Student: The target is a DUF992 domain-containing protein from Alphaproteobacteria: MKTPVSTLGPSAALLAGLVLAGCANKADTVPCPPITAPVDTISAYQTTDEAGALIDMRFNGVSALCKVVGSGDIRMDVAIGMKLKRLDGGAVDDVVGITVGTAIVDAEDNVVANDRIIYRAGMSKEESLKYPVIDYRVTVNPDHRLVISLLPAP
The starting design is a 79-residue minibinder: MRVIVKKINRRFDDDDNELLEKFIRKMAKFIKKSSKKSRNHLFVIRNRYKATIYIRTDDKLYDEFIKILEEFERELERR

In silico complex, binder last:
């Protein structure tokens, strides 16, 4: 129940289409290790815990700034864009829980680390659409890649 | 509390997607109407060729959720 890691493919077509090139655009930054999301994990429908509202949610672009740290590893400051769309009428003020599973994958496709981000986005009754950004920092080996996926609420 | 996970492998055409959306809305409406302090939860993740349906439900509502899910599965199979 705590290990949200599942087999994640290297398909990133939708995210690649949303992510602008140039992850290393700041002083003292380096190119980032790859960030991917399997195509079957980038879009989901869910109900909210409090109001039971139906939310269509999806990744809406992923970017990162990366720098080398003292060990030779790469610190990634990742911005995970989300698009939340409320699908039912008669909305009330609510909170949308977003759960993102992360996995660090080595060159042989072994999962060497995983994590789970739990983020809560407020949506007022007037909002039918919201674009929160989830900040996530992780340090990885230069040969690794970061894989992200949407998961059900814990 | 019970968890139902259903994985559907198929190439979803537009009509299949409409059936899936109808199911999602029906489940969400049922969860909202059942508005107890229970932690009923629907989570559906999908692409063109796969859908995973995750339902967390009270023991009391389990049979009804299964009934709705099975109706959807039958409709999808008839296509």
């Amino acid at each position: 129940m705590k290990t949200p890691v599942s087999t994640l493919g290297p398909s990133a077509a939708l995210l690649a289409g949303l992510v602008l090139a140039g992850c290393a655009n700041k002083a003292d930054t380096v190119p980032c290790p790859p960030i991917t999301a399997p195509v079957d994990t980038i879009s989901a429908y869910q109900t909210t815990d409090e109001a039971g509202a139906l939310i269509d949610m999806r990744f809406n672009g992923v970017s990162a700034l990366c720098k080398v740290v003292g060990s030779g590893d790469i610190r990634m400051d990742v911005a995970i864009g989300m698009k939340l769309k409320r699908l039912d009428g008669g909305a009330v003020d609510d909170v949308v829980g977003i759960t993102v599973g992360t996995a660090i994958v080595d060159a042989e496709d072994n999962v060497v680390a995983n994590d789970r981000i739990i983020y809560r986005a407020g949506m007022s009754k007037e909002e039918s659409l919201k674009y929160p950004v989830i900040d996530y920092r992780v340090t990885v080996n230069p040969d690794h890649r970061l894989v992200i996926s949407l998961l059900p609420a814990p | 509390m019970r968890v139902i996970v259903k994985k559907i492998n198929r190439r979803f055409d537009d009509d299949d997607n409409e059936l899936l959306e109808k199911f999602i809305r029906k489940m969400a409406k049922f969860i909202k109407k059942s508005s107890k302090k229970s932690r009923n939860h629907l989570f559906v993740i999908r692409n063109r060729y796969k859908a995973t349906i995750y339902i967390r439900t009270d023991d009391k509502l389990y049979d009804e959720f299964i009934k709705i899910l099975e109706e959807f599965e039958r409709e999808l199979e008839r296509r």
How does it sit?

Tutor: All the structures and outcomes here are computed predictions about the interface, not measurements. The binder's second strand pairs with a target strand, Leu42 and Val44 making backbone hydrogen bonds to target Thr47 and Tyr45. Binder Phe43 and Ile45 rest on a largely nonpolar patch around target Ala44 and Leu150, while the first helix covers target Leu54.

Student: Would I31P+F43Y+V44Q be expected to raise or lower binding? Ile31 grazes target Thr47, Val44 pairs with target Tyr45, and Phe43 touches target Ala44, Met57, Leu150, Leu151 and Pro152.

Tutor: Lower it greatly, the prediction suggests. No reliable bound arrangement emerges. Proline may disrupt the helix, though the substitutions cannot be separated. The starting design remains the template, the best so far, on which each trial builds.

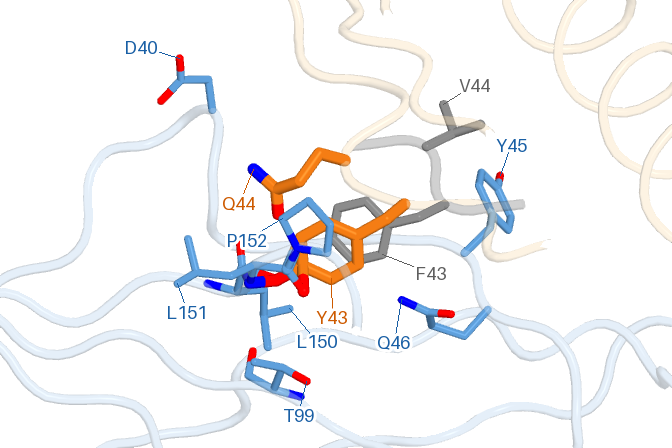
F43Y and V44Q near target Tyr45, Leu150 and Pro152, with old side chains gray, new ones orange and target residues blue. Dashes in these pictures mark polar contacts in a single prediction; only those that persist from model to model count as bonds in the text.

Student: Does I24L+R46E+R56A gain or lose predicted affinity? Ile24 lies against target Tyr45 and Leu54, Arg46 skims the area around target Asp40 and Ser43, and Arg56 hydrogen-bonds to target Ala153's backbone.

Tutor: It loses a great deal of predicted affinity. Leu24 keeps only target Tyr45, Glu46 brushes target Ser43, and Ala56 makes no lasting contact. Uncovering target Leu54 and losing hydrogen bonds may both contribute.

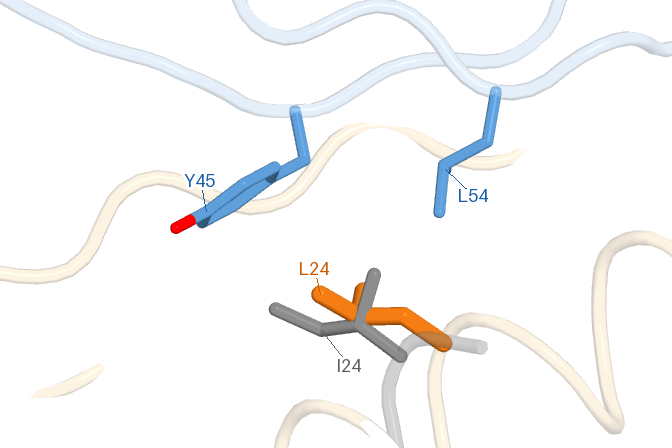
I24L beside target Tyr45 and Leu54.

Student: Summarise the consequence of A28V+L42H+F43Y. Ala28 touches target Leu54, Leu42 pairs with target Thr47, and Phe43 covers the nonpolar patch.

Tutor: Sharply reduced binding is predicted, with no dependable placement to explain it. Both trials containing F43Y end this way, so its hydroxyl may suit the patch poorly, but neither isolates it.

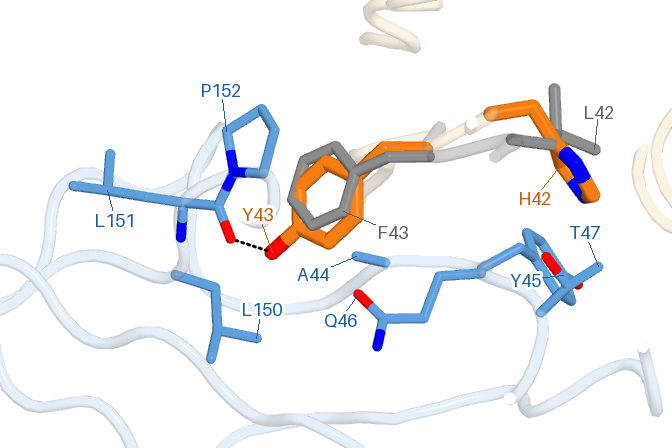
F43Y and L42H near target Thr47, Leu150 and Pro152.

Student: Is L42A+F43T+Y54L expected to compromise binding? It changes those same two strand residues and Tyr54, which leans on target Pro152.

Tutor: Yes, severely, in the prediction. Ala42 keeps the backbone pairing and Leu54 still meets target Pro152, but Thr43 reaches only target Gln46 and Pro152. Threonine is probably too small and polar to cover the patch.

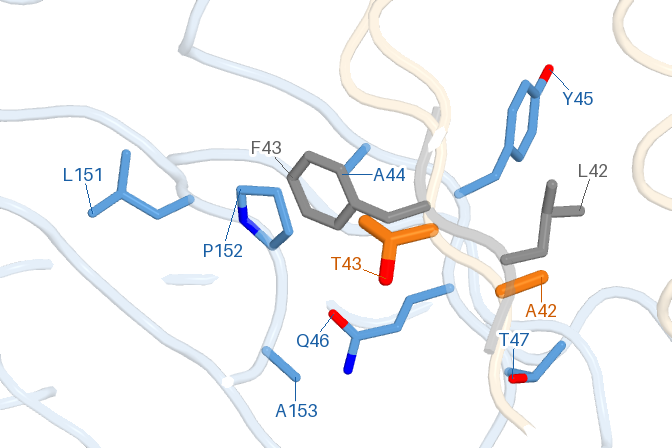
F43T and L42A near target Gln46, Thr47 and Pro152.

Student: What is the impact of L42F+V44P+Y54R? Leu42 and Val44 pair with the target strand, and Tyr54 contacts target Pro152.

Tutor: Computed binding strength falls steeply, and the binder finds no convincing position. Proline lacks the backbone NH used in strand pairing, making V44P a plausible cause.

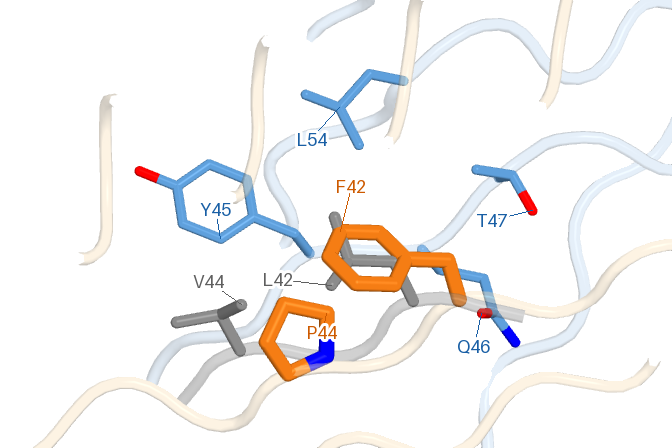
L42F and V44P beside target Tyr45 and Thr47.

Student: Would F43L+I45S+Y54M be predicted to raise or lower binding? Phe43 and Tyr54 share target Pro152, and Ile45 touches target Asp40, Thr41, Ala44 and Leu150.

Tutor: It is expected to lower it greatly. Met54 keeps target Pro152 and Ser45 hydrogen-bonds to target Asp40's backbone, but neither Leu43 nor Ser45 reaches target Leu150. The new polar bond probably cannot replace the lost nonpolar packing.

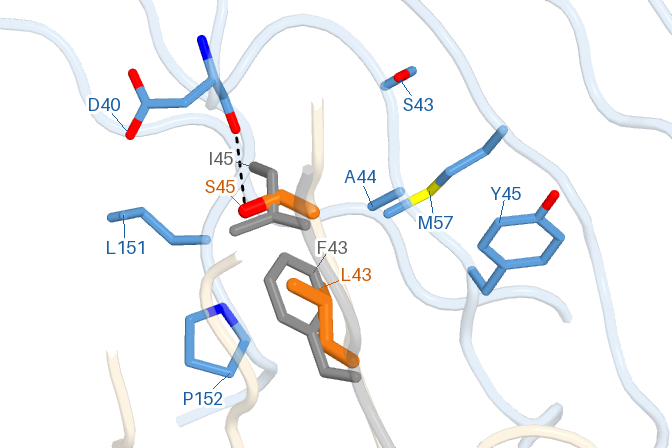
F43L and I45S near target Asp40, Ala44 and Pro152.

Student: Does I24W+F43L+V44I gain or lose computed affinity? Ile24 and Val44 both meet target Tyr45, and Phe43 occupies the patch.

Tutor: Modelled affinity drops heavily, and there is no trustworthy complex to inspect. Tryptophan might crowd the space between helix and target, but that is conjecture.

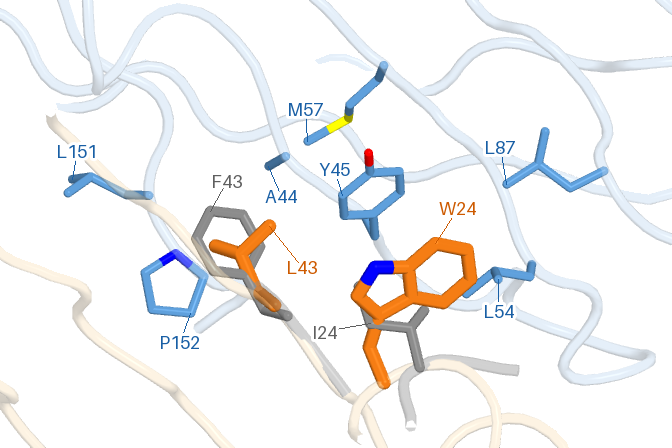
F43L and I24W near target Tyr45, Leu54 and Met57.

Student: What follows from I24F+V44L+N47F? Ile24 spans target Tyr45 and Leu54, Val44 pairs with that tyrosine, and Asn47 touches target Asp40.

Tutor: Much weaker predicted binding. Leu44 adds packing against target Tyr45 and Phe47 against target Val39, yet Phe24 loses the tyrosine, and binder Ile45 leaves target Ala44 and Leu150. Added bulk may unseat neighbouring contacts.

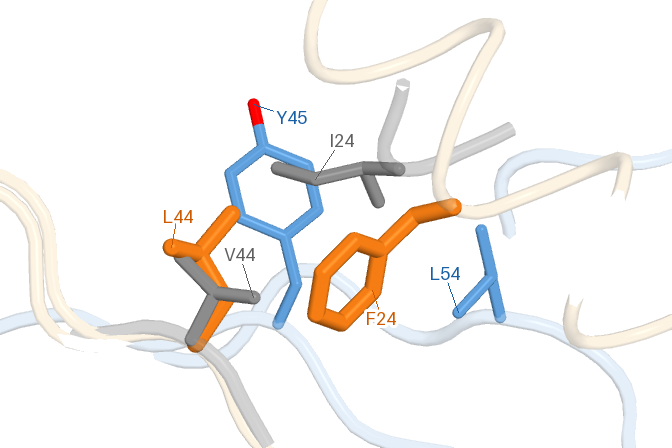
V44L and I24F beside target Tyr45 and Leu54.

Student: Does I24L+I31T+K50E compromise modelled binding? Ile24 has those same partners, Ile31 grazes target Thr47, and Lys50 forms a salt bridge with target Asp40.

Tutor: Yes, it is predicted to. Leu24 keeps both partners, but Thr31 and Glu50 have no stable contact, and binder Ile45 again loses packing. Reversing a charge near target Asp40 could explain part of the decline.

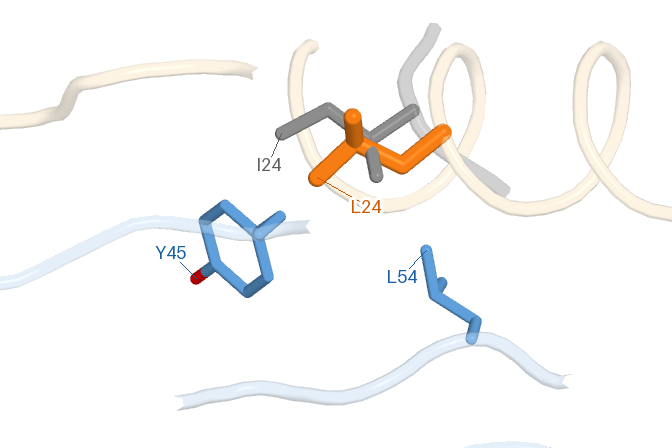
I24L with target Tyr45 and Leu54.

Student: How does K32R+R46K+N47S affect computed binding strength? Lys32 forms a salt bridge with target Asp88, Arg46 only skims the surface, and Asn47 rests on target Asp40.

Tutor: Predicted strength increases, and all three substitutions enter the template. Arg32 keeps the bridge, hydrogen-bonds to target Gly52's backbone and lies against that glycine and target Gly89. Lys46 brushes target Ser43, Ser47 stays on target Asp40, and binder Ser38 gains a backbone bond with target Asp49. Arginine's broad tip can serve several partners at once, which may help, though its share is not isolated.

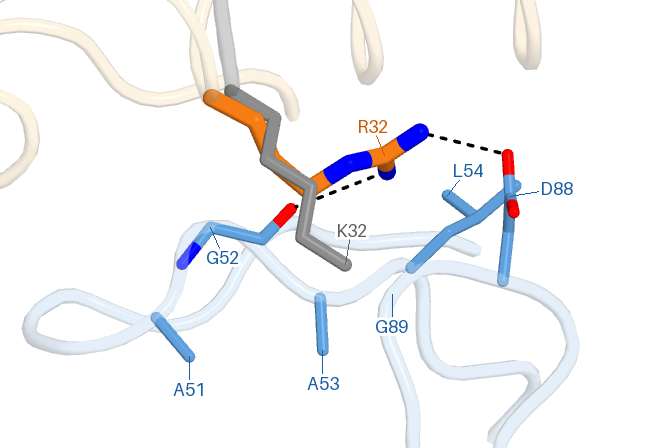
K32R among target Gly52, Asp88 and Gly89.

Student: Would R25N+R32K+K50M be expected to raise or lower binding against this template? Arg25 now only grazes target Leu54, Leu87 and Asp88, Arg32 has the contacts just described, and Lys50 bridges to target Asp40.

Tutor: Lower it, by the prediction. Lys32 keeps only the salt bridge, Met50 touches target Asp40 without a charge pair, and Asn25 hardly reaches target Leu54. This fits a benefit from arginine at 32, although the other substitutions could also matter.

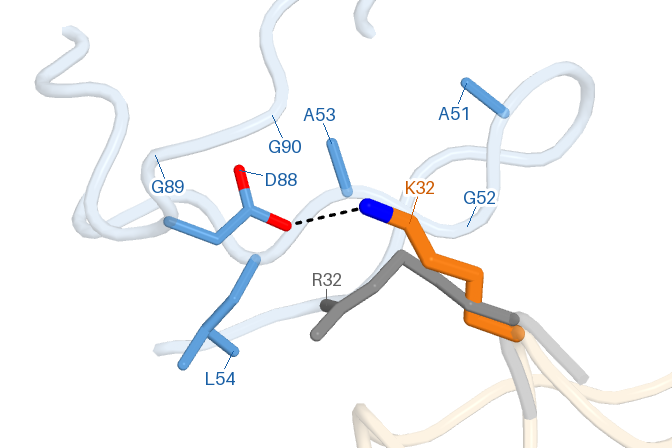
R32K among target Gly52, Asp88 and Gly89.

Student: Does I24W+R25H+H41I gain or lose predicted affinity? Ile24 covers target Tyr45 and Leu54, Arg25 makes glancing contacts, and His41 touches target Gln46 and Ala153 while bonding to target Thr47's backbone.

Tutor: A large loss is computed. Trp24 keeps both partners and His25 hydrogen-bonds to target Asp88, but Ile41 retains only target Gln46, and the binder's loop releases target Asp49 and Ala51. Isoleucine's side chain cannot hydrogen-bond, which may loosen this end of the interface.

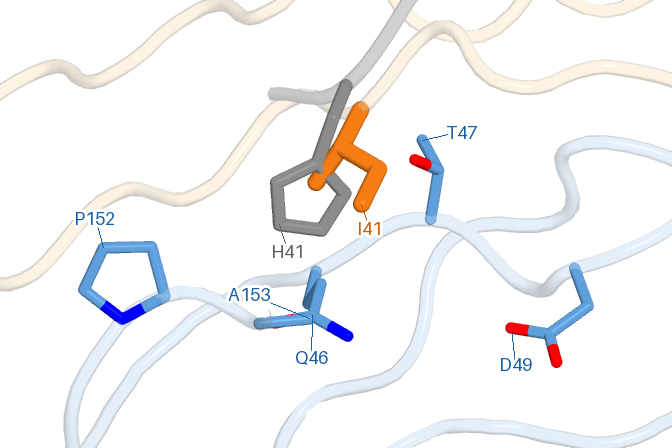
H41I near target Gln46, Thr47 and Ala153.

Student: Summarise R32L+L42K+S47N. Arg32 links target Gly52 and Asp88, Leu42 pairs with target Thr47, and Ser47 touches target Asp40.

Tutor: Greatly reduced binding is predicted, and the binder sits differently. Leu32 lies on target Asp93 through Val95, Lys42 on target Ile117 and Tyr119, and Asn47 pairs with target Asn114. Removing arginine's contacts while adding a charge to the pairing strand may undermine the original arrangement.

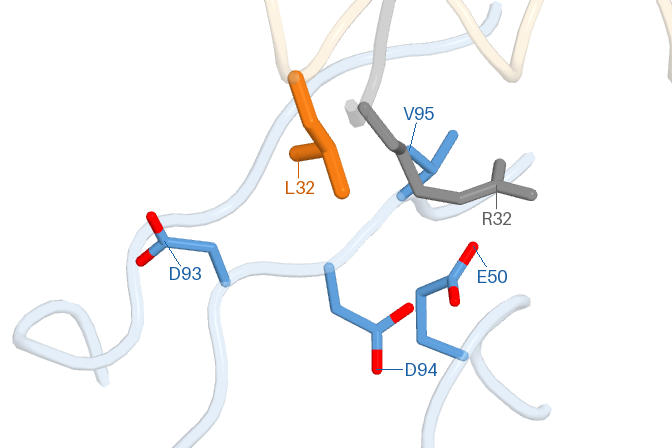
R32L near target Asp93, Asp94 and Val95, with the old binder overlaid on the new pose.

Student: Is V3L+I24A+I45L expected to compromise binding? Val3 has no regular target partner, Ile24 meets target Tyr45 and Leu54, and Ile45 touches target Asp40, Thr41, Ala44 and Leu150.

Tutor: No, it is a predicted improvement and becomes the template. Leu3 stays out of contact, Ala24 keeps both partners, and Leu45 retains target Thr41 and Leu150. Binder Leu20 and Glu21 now reach target Tyr45, the glutamate with a hydrogen bond. Alanine may let the helix settle closer, consistent with the poorer variants carrying leucine, phenylalanine or tryptophan there, though all had other substitutions.

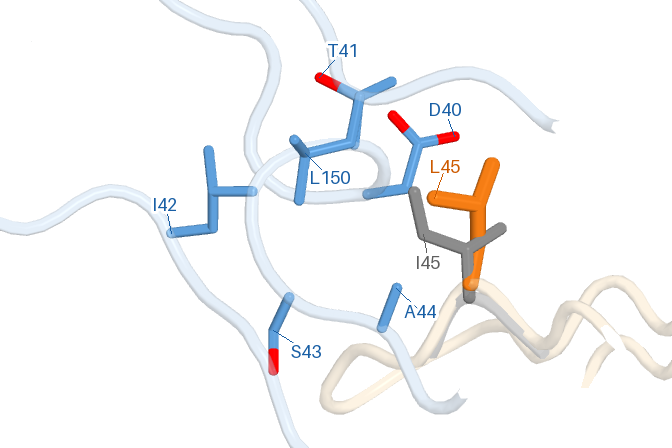
I45L near target Thr41, Ala44 and Leu150.

Student: What is the impact of L42D+Y54F+R56E? Leu42 pairs with target Thr47, Tyr54 rests on target Pro152, and Arg56 now brushes target Pro154.

Tutor: Modelled binding strength decreases sharply. Phe54 keeps its contact and Glu56 has none. Asp42 still hydrogen-bonds to target Thr47, but the backbone pairing disappears, as does binder His41's bond there. Aspartate is poorly suited to strands and may fray this one.

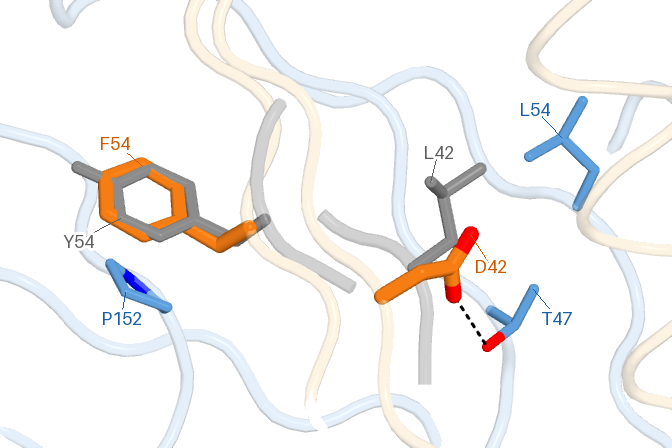
L42D and Y54F with target Thr47, Leu54 and Pro152.

Student: Would F43W+V44W+K46L be expected to raise or lower binding? Phe43 covers the patch and Val44 pairs with target Tyr45. In this template, Lys46 pairs with target Ser43 and forms a salt bridge with target Asp56.

Tutor: Lower it substantially, according to the prediction. Trp44 and Leu46 preserve the backbone pairing, but the salt bridge goes. Trp43 bonds to target Leu151's backbone yet loses target Met57, and the helix loses contacts with target Tyr45. Extra bulk and the missing charge are both plausible causes.

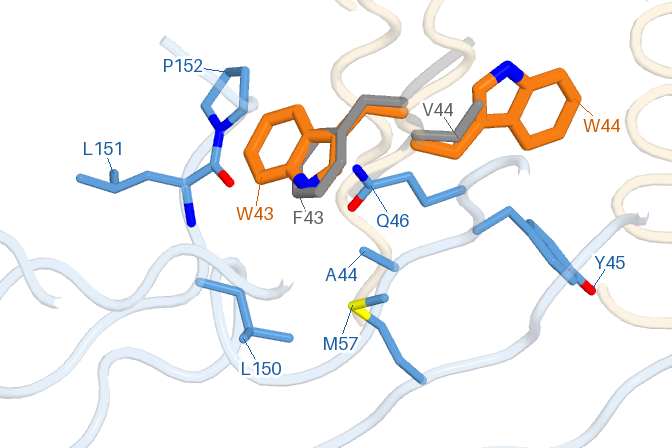
F43W and V44W near target Tyr45, Met57 and Leu151.

Student: Does K37N+S38K+F43M gain or lose modelled affinity? Lys37 grazes target Asp49, Ser38 lies against it, and Phe43 sits on the patch.

Tutor: Neither; predicted affinity is about the same, and the template stays. Asn37 makes no lasting contact, Lys38 forms a salt bridge with target Glu50, and Met43 holds target Ala44, Leu150, Leu151 and Pro152. Flexible, nonpolar methionine seems to cover much of the patch, though the new bridge could mask a cost.

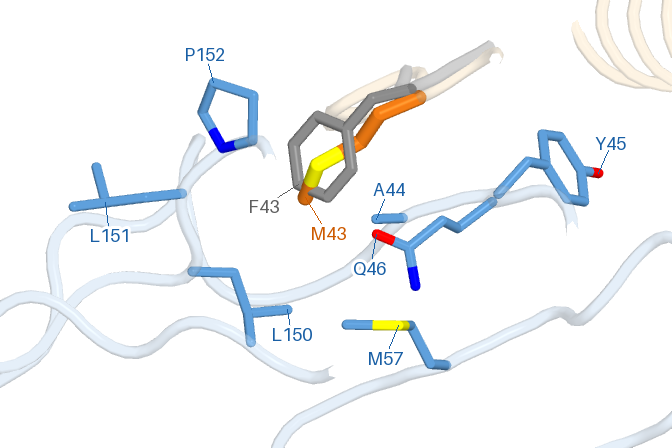
F43M near target Ala44, Leu150, Leu151 and Pro152.

Student: Which design is best overall?

Tutor: The one carrying V3L+I24A+K32R+I45L+R46K+N47S, with a confidently modelled interface and far better predicted binding than the start: MRLIVKKINRRFDDDDNELLEKFARKMAKFIRKSSKKSRNHLFVLKSRYKATIYIRTDDKLYDEFIKILEEFERELERR

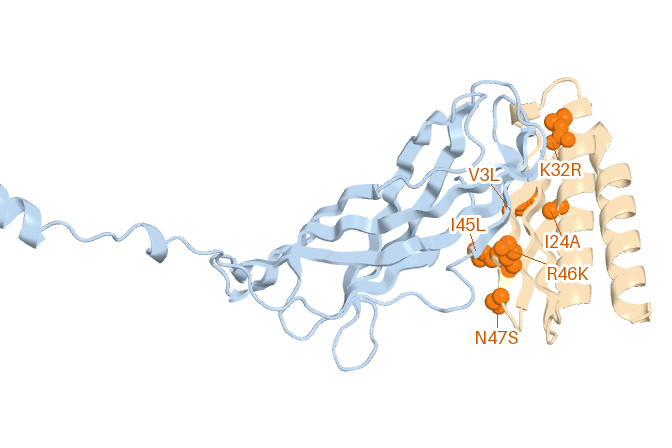
The final complex, with the target pale blue, the binder pale orange and side chains differing from the start as orange spheres.

Student: What does this target want from a binder?

Tutor: The predictions favor an intact strand, with binder positions 42, 44 and 46 pairing with target Thr47, Tyr45 and Ser43. Along it they favor a hydrogen-bonding histidine at 41, modest nonpolar side chains at 42 and 44, and lysine at 46 for target Asp56, despite the like charge of target Arg58 nearby. The patch around target Leu150 suits phenylalanine, or perhaps methionine, at binder position 43 and an aliphatic residue at 45.

On the helix, they favor a small residue at 24 facing target Tyr45 and Leu54, and arginine at 32 between target Gly52 and Asp88. Since substitutions always come in groups, each preference is an inference. With that caution, the predictions argue against proline in the helix or pairing strand, charge at 42, bulky aromatics at 24 or 44, and small polar residues at 43 or 45.